The surface that the nanobody covered on its target, bacterial N(4)-acetylcytidine amidohydrolase, ran from a helix bearing isoleucines and acidic side chains, across strands with an exposed phenylalanine, to a loop presenting tyrosine and glutamate. Every structure and effect described here was predicted by computer rather than measured.

The target sequence was: MSQSEITFFQRFEADILLGKKTITIRDESEKDYVPNSVVQVSTYEEGRWFCELKIQSVNAIKFSELSDFHATQENMTLSELKDIIQDIYPNIEKLYVISYEFIG

The starting nanobody was: QLQLQESGPGLVKPSETLSLTCTVSGGSVSNRLYYWGWIRQPPGKGLEWIGHIDHSGRTYYNPSLENRVTISVDTSKNQFSLKLSSVTAADTAVYYCARYAVIMGSPNSTAYRGQGTLVTVSS

Folding the sequences together gives this model.
Amino acid sequence: MSQSEITFFQRFEADILLGKKTITIRDESEKDYVPNSVVQVSTYEEGRWFCELKIQSVNAIKFSELSDFHATQENMTLSELKDIIQDIYPNIEKLYVISYEFIG
Amino acid sequence: QLQLQESGPGLVKPSETLSLTCTVSGGSVSNRLYYWGWIRQPPGKGLEWIGHIDHSGRTYYNPSLENRVTISVDTSKNQFSLKLSSVTAADTAVYYCARYAVIMGSPNSTAYRGQGTLVTVSS
Repeated sequence: MSQSEITFFQRFEADILLGKKTITIRDESEKDYVPNSVVQVSTYEEGRWFCELKIQSVNAIKFSELSDFHATQENMTLSELKDIIQDIYPNIEKLYVISYEFIG
Repeated sequence: QLQLQESGPGLVKPSETLSLTCTVSGGSVSNRLYYWGWIRQPPGKGLEWIGHIDHSGRTYYNPSLENRVTISVDTSKNQFSLKLSSVTAADTAVYYCARYAVIMGSPNSTAYRGQGTLVTVSS
């Protein structure tokens, strides 16, 4: 069964609603989204619903394939992105890029 | 190497204030890429997020606790703290301080936690 909910830190809400943040990078435990499905979006901090997103794609990516595009989506440099991912997931080999569209 | 160490009294009387401090080593409470916060686990229950604070001092609290919770940071000591007022037996739990990376969605999947400290509320 596909996931129908997704959460983000509140700091990302504005960029999601403006269409500026169009991907999220997740580990294997959060990869189970179905392309073309609609998901309900809430903040982590308060659990407050704030929009719906249509899932476009879910693609595996190697840590070594992270690029400036991914870092810009997280509002940081590529060096910072790689450092923080290694801090939280030592020895991670594979991540999942979930691409989506804001629909309301 | 990051280390988070909880400290504070293990026994608190009902109606008083529970007060804990987390000492951070191997990292900085001023780092903009992380939140610093508190989670608790009452006996026989799951983890409950209490709240967190960002590098600028902005706080975010679990709505069920927000009237009783204060989280603060002391950058000169590289520490952050929890105060929970008006405690009852329901506040007995293992309390963990935690660091959350701000780049991903779930606090539970990205949190680095200390070892935890049991706080018992009892007369």

Numbering is sequential along each chain, not by an antibody scheme. The binder's CDR1 met target Glu80, Ile84 and Asp87 on the helix, CDR2 met target Glu45 in the loop, and CDR3 spread between them. Each mutant was made from, and compared with, the best design so far, the incumbent.

## Met104Val

Met104Val, in CDR3, came out about level in the prediction and was not kept. Methionine had reached target Ile25, Arg26 and Tyr89, whereas the shorter valine rested on target Ile88. The methionine's contacts therefore seemed replaceable.

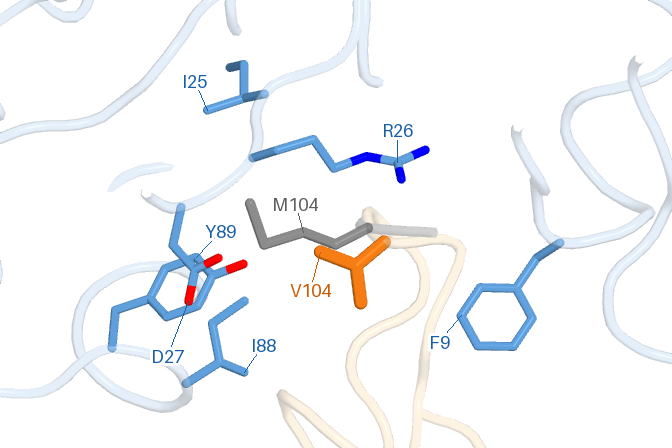
Met104Val is shown with the old side chain gray, the new one orange and target residues, including Ile25, Arg26, Ile88 and Tyr89, blue. Dashes in these pictures mark polar contacts in a single prediction; the text follows the consensus of the predictions, so the two can differ.

## Tyr100Trp and Val102Ile

The predicted effect of Tyr100Trp with Val102Ile was positive, making this the incumbent. Tryptophan kept the contact with target Phe9 and added packing and a hydrogen bond to target Tyr44. Isoleucine, like valine, lay against target Arg11, and binder His52 gained a hydrogen bond to target Glu45. The larger ring may have helped, but neither mutation was tested alone.

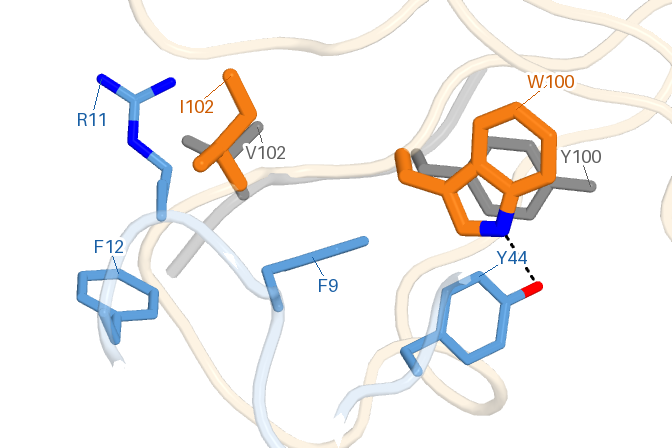
Tyr100Trp and Val102Ile appear with target Phe9, Arg11 and Tyr44.

## Arg99Asn and Ser109Phe

Arg99Asn with Ser109Phe came out behind in the prediction. Asparagine gave up the salt bridge to target Asp87, while phenylalanine traded a hydrogen bond to target Tyr89 for packing on that residue and target Asp27. Losing the charge pair was a plausible cost, though either mutation could have been responsible.

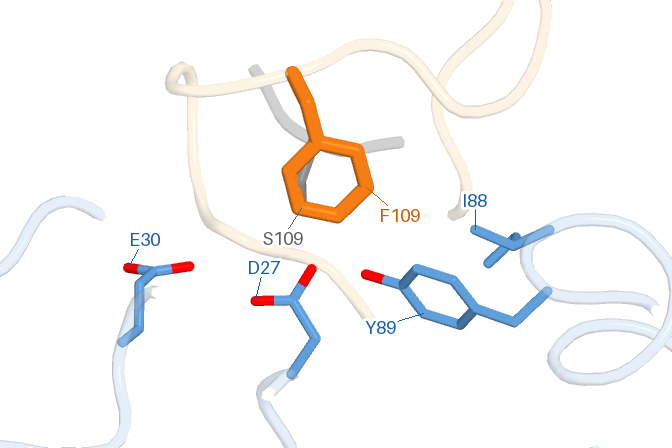
Ser109Phe appears with target Asp27 and Tyr89.

## Ala101Ile

Ala101Ile had a negative predicted effect. Both side chains sat against target Ile84 and Ile88, so the added bulk found no new partner. Alanine may already have filled the space beside the helix.

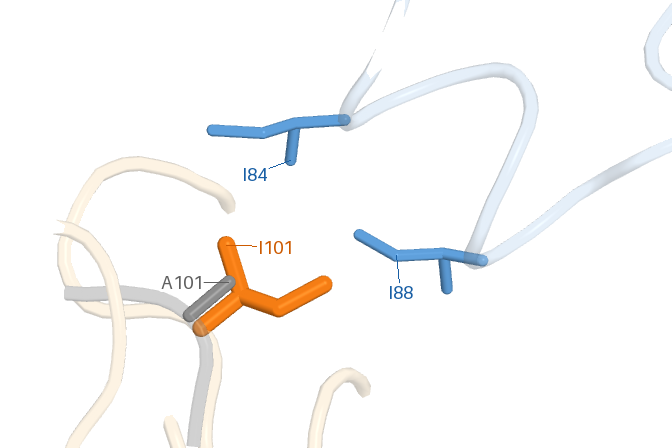
Ala101Ile is drawn with target Ile84 and Ile88.

## Ile103Met

Ile103Met left the prediction essentially unchanged, and the incumbent stayed. Methionine preserved the contacts with target Glu74 and Met76 and also reached target Phe12, suggesting that a flexible hydrophobic chain could stand in for a branched one.

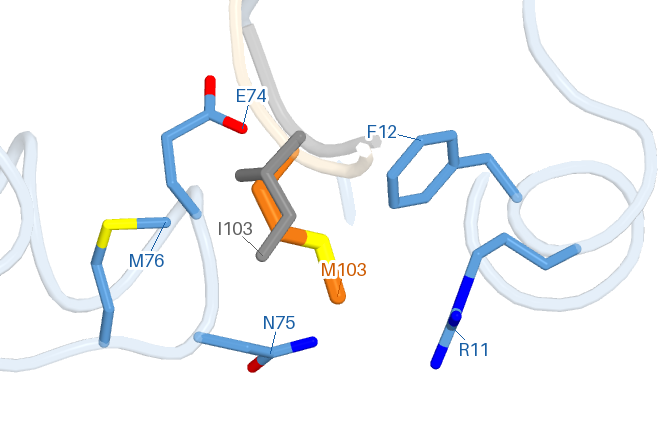
Ile103Met appears with target Phe12, Glu74 and Met76.

## Ile102Arg

With Ile102Arg, the design fell behind in the prediction. Packing against target Arg11 gave way to a backbone hydrogen bond, but two positive side chains now lay close together. Their repulsion probably outweighed the bond.

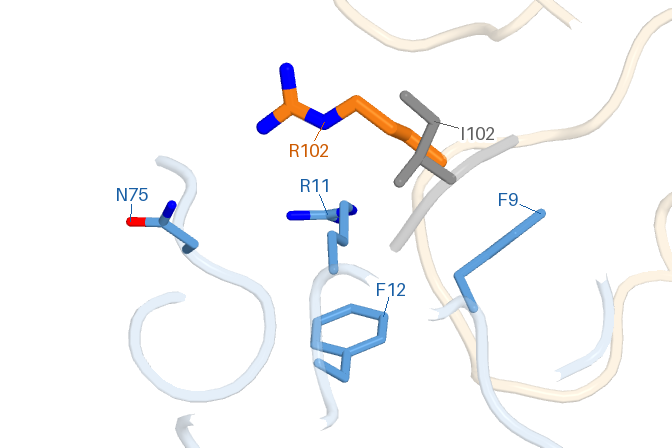
Ile102Arg is shown with target Phe9 and Arg11.

## Tyr35Arg and Gly105Arg

Together, Tyr35Arg and Gly105Arg had a negative predicted effect. In CDR1, position 35 exchanged aromatic packing on target Phe9 for a salt bridge to target Glu45. In CDR3, position 105 only grazed the target before and after. Binder His52 and Pro107 also lost contact with target Phe9, so uncovering that ring may have hurt, although the mutations were not separated.

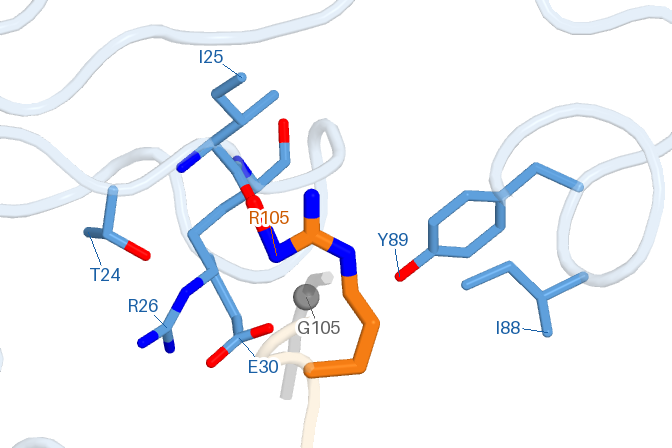
Gly105Arg appears with target Ile25, Arg26 and Glu30.

## Gly105Tyr

The predicted effect of Gly105Tyr was neutral, so glycine remained. Glycine had brushed target Ile25 and Arg26, and tyrosine merely skimmed target Thr7, Phe9 and Arg26. The ring was apparently accommodated without finding a useful seat.

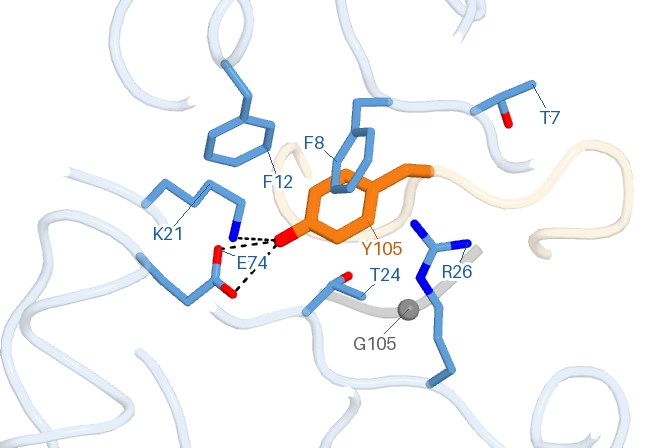
Gly105Tyr is drawn with target Thr7 and Arg26, the old binder laid onto the new pose.

## Gly105Asp

Gly105Asp came out behind in the prediction. Where glycine had made little contact, aspartate met target Phe8 and Phe12, formed a salt bridge to target Lys21 and hydrogen-bonded to target Thr24. It also approached target Glu74. Repulsion there, or the loss of glycine's backbone freedom, may have outweighed the gains.

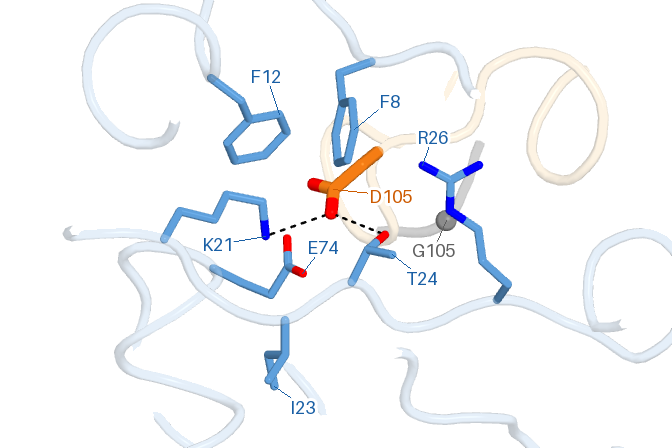
Gly105Asp appears with target Lys21, Thr24 and Glu74, the old binder superimposed on the new pose.

## Tyr34Pro and Ile103Tyr

Tyr34Pro with Ile103Tyr landed far behind in the prediction, and the binder could not be placed reliably. Binder Tyr34 had rested on target Ile84 and hydrogen-bonded to target Asp87, while binder Ile103 had touched target Glu74 and Met76. Proline could have distorted CDR1, or tyrosine could have crowded CDR3.

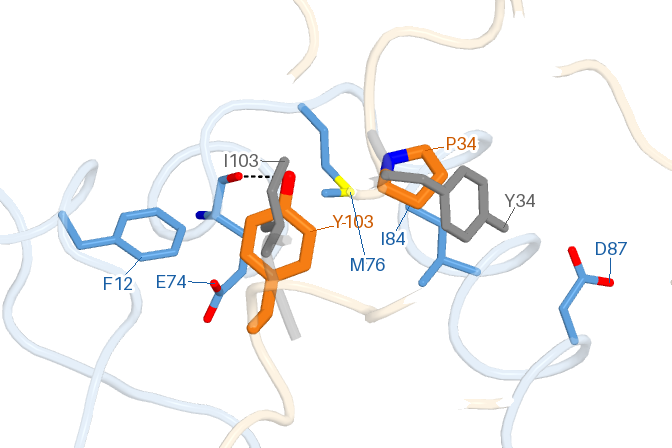
Tyr34Pro and Ile103Tyr are shown with target Glu74, Met76, Ile84 and Asp87.

## Tyr35Trp

For Tyr35Trp, the predicted effect was negative. Tryptophan still covered target Phe9, but binder His52 lost its hold on target Glu45, and binder Trp100 its hydrogen bond to target Tyr44. The wider ring may have displaced its neighbours.

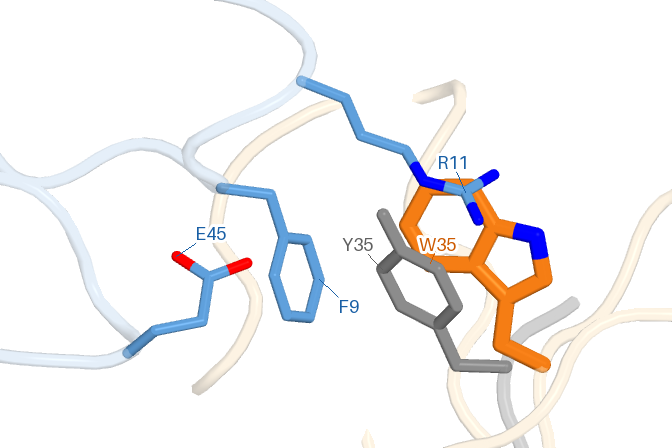
Tyr35Trp appears with target Phe9, Arg11 and Glu45.

## Tyr34Lys and Ser106Tyr

Combining Tyr34Lys and Ser106Tyr had a strongly negative predicted effect, leaving no trustworthy structure. Lysine removed the ring that had engaged target Ile84 and Asp87, whereas the serine had only brushed target Arg26 and Glu30. Suspicion again fell on losing binder Tyr34, but that change was not isolated.

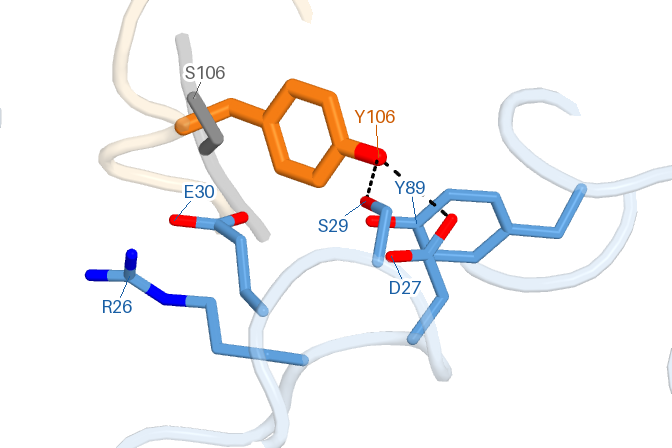
Ser106Tyr is drawn with target Arg26 and Glu30.

## Ile103Lys

Ile103Lys put the design far behind in the prediction, with its placement uncertain. Isoleucine had lain against target Glu74 and Met76. Despite the nearby acid, the site seemed to prefer a nonpolar group, perhaps because partly burying a charge is costly.

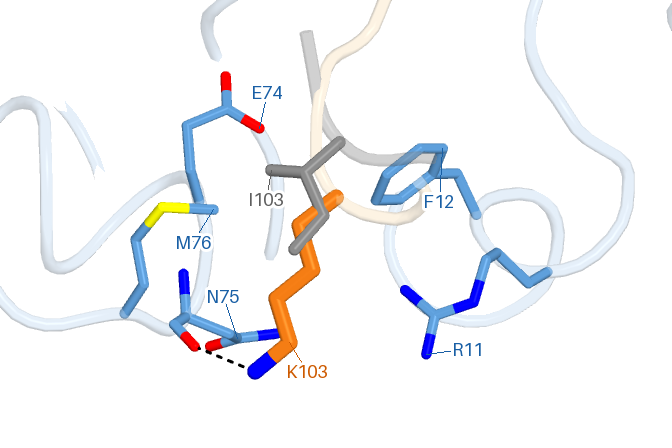
Ile103Lys appears with target Phe12, Glu74 and Met76.

## Leu33Tyr

Leu33Tyr, in CDR1, finished roughly even in the prediction and was set aside. Tyrosine retained leucine's contacts with target Met76, Glu80 and Ile84 and added a hydrogen bond to that glutamate. Losses elsewhere, including binder Ala101's contact with target Ile84, may have offset it.

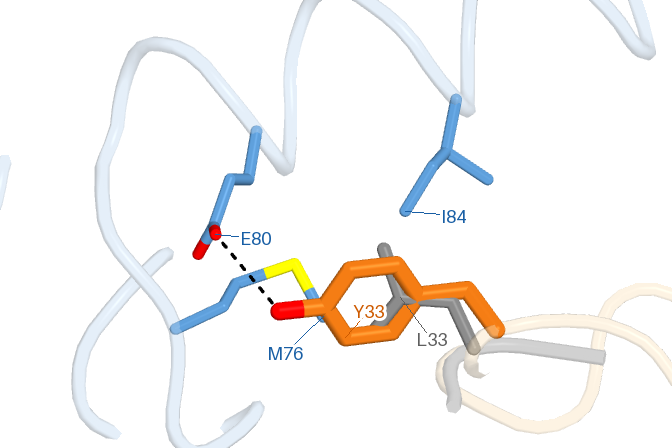
Leu33Tyr is shown with target Met76, Glu80 and Ile84.

## Met104Glu

Met104Glu came out ahead in the prediction and became the incumbent. Methionine had been touching target Ile25 and Ile85. Glutamate formed a salt bridge to target Lys21 and hydrogen bonds to target Thr24 and the backbone of target Ile25, while its own backbone paired with that of target Phe9.

The backbones of binder Ile102 and Gly105 also bonded to target Arg11 and Thr7, respectively. This network apparently outweighed the nearby negative charge of target Glu74. Gly105Asp had reached the same lysine, so where the acid sat on the loop seemed to matter.

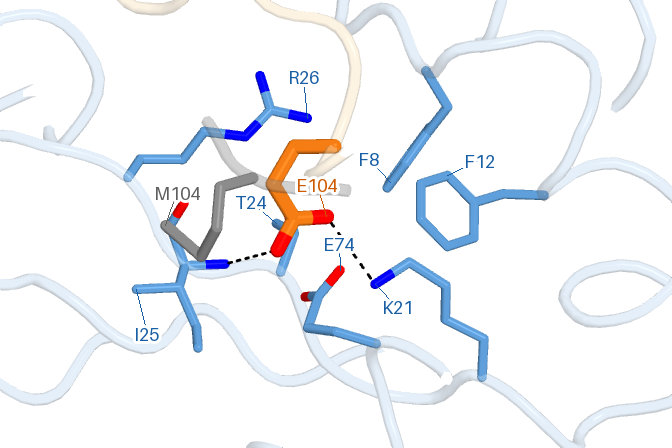
Met104Glu appears with target Lys21, Thr24, Ile25 and Glu74.

## Ile103Pro

The predicted effect of Ile103Pro was strongly negative, and no dependable complex emerged. In this incumbent, isoleucine had contacted target Glu74 and Ile85. Proline reaches less far and restricts the backbone, which may have disrupted the hydrogen bonds on either side.

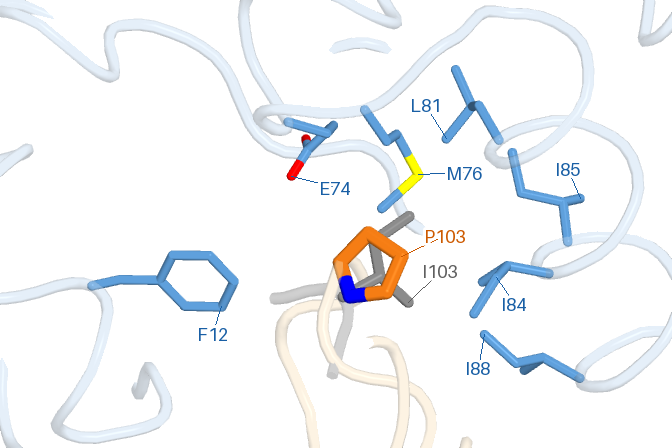
Ile103Pro is drawn with target Glu74, Met76 and Ile85.

## Pro107Arg

Pro107Arg had a positive predicted effect and was carried forward. Arginine maintained proline's contact with target Tyr44 and added packing and a backbone hydrogen bond to target Thr7. Binder His52 also regained its bond to target Glu45, lost with Met104Glu. No salt bridge appeared, so the freed backbone amide and longer chain may have mattered more than charge.

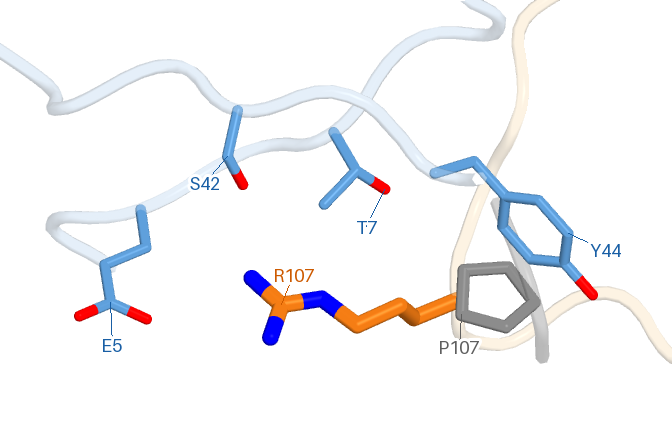
Pro107Arg appears with target Thr7 and Tyr44.

## Ile102Leu

Ile102Leu came out far behind in the prediction. Leucine kept both the packing and the backbone bond to target Arg11 and added target Phe9. Elsewhere, binder Arg32 approached the like charge of target Arg11, and binder Leu33 and His52 lost contacts. Altered branching may have shifted the fit, but the local contacts did not explain so large a drop.

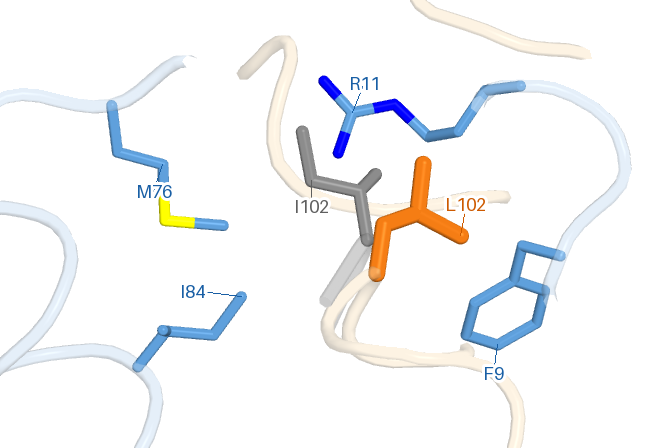
Ile102Leu is shown with target Phe9 and Arg11.

## What the predictions favored

The best design carried Tyr100Trp, Val102Ile, Met104Glu and Pro107Arg, and came out far ahead of the start in the prediction.

Its sequence was: QLQLQESGPGLVKPSETLSLTCTVSGGSVSNRLYYWGWIRQPPGKGLEWIGHIDHSGRTYYNPSLENRVTISVDTSKNQFSLKLSSVTAADTAVYYCARWAIIEGSRNSTAYRGQGTLVTVSS

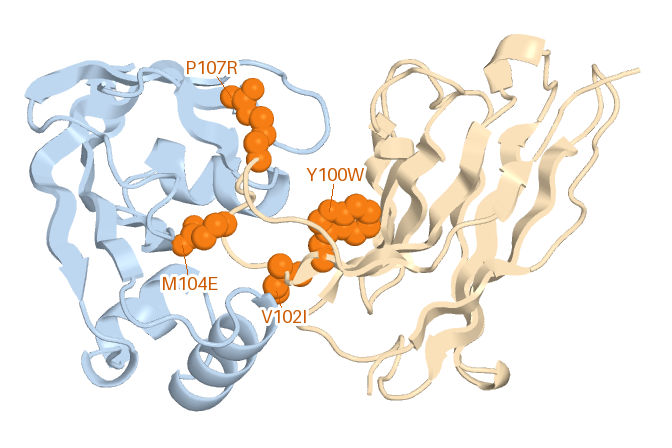
The whole final complex shows the target in pale blue, the binder in pale orange and the side chains changed from the start as orange spheres.

Along the target's strands, the predictions favored a CDR3 held by backbone hydrogen bonds, with binder Glu104 reaching target Lys21 and Thr24, and binder Arg107 lying against target Thr7. Around target Phe9, they favored aromatic cover from binder Tyr35 and Trp100. Against the helix, the best design kept a small Ala101, packing from Leu33 and Tyr34, and salt bridges from Arg32 and Arg99 to target Glu80 and Asp87.

On the binder, the predictions also preferred isoleucine specifically at 102, and isoleucine or methionine at 103. They argued against extra bulk at 35 and 101, positive charge at 102 or 103, proline at 103 and aspartate at 105 and, less certainly, against giving up Tyr34 or Arg99.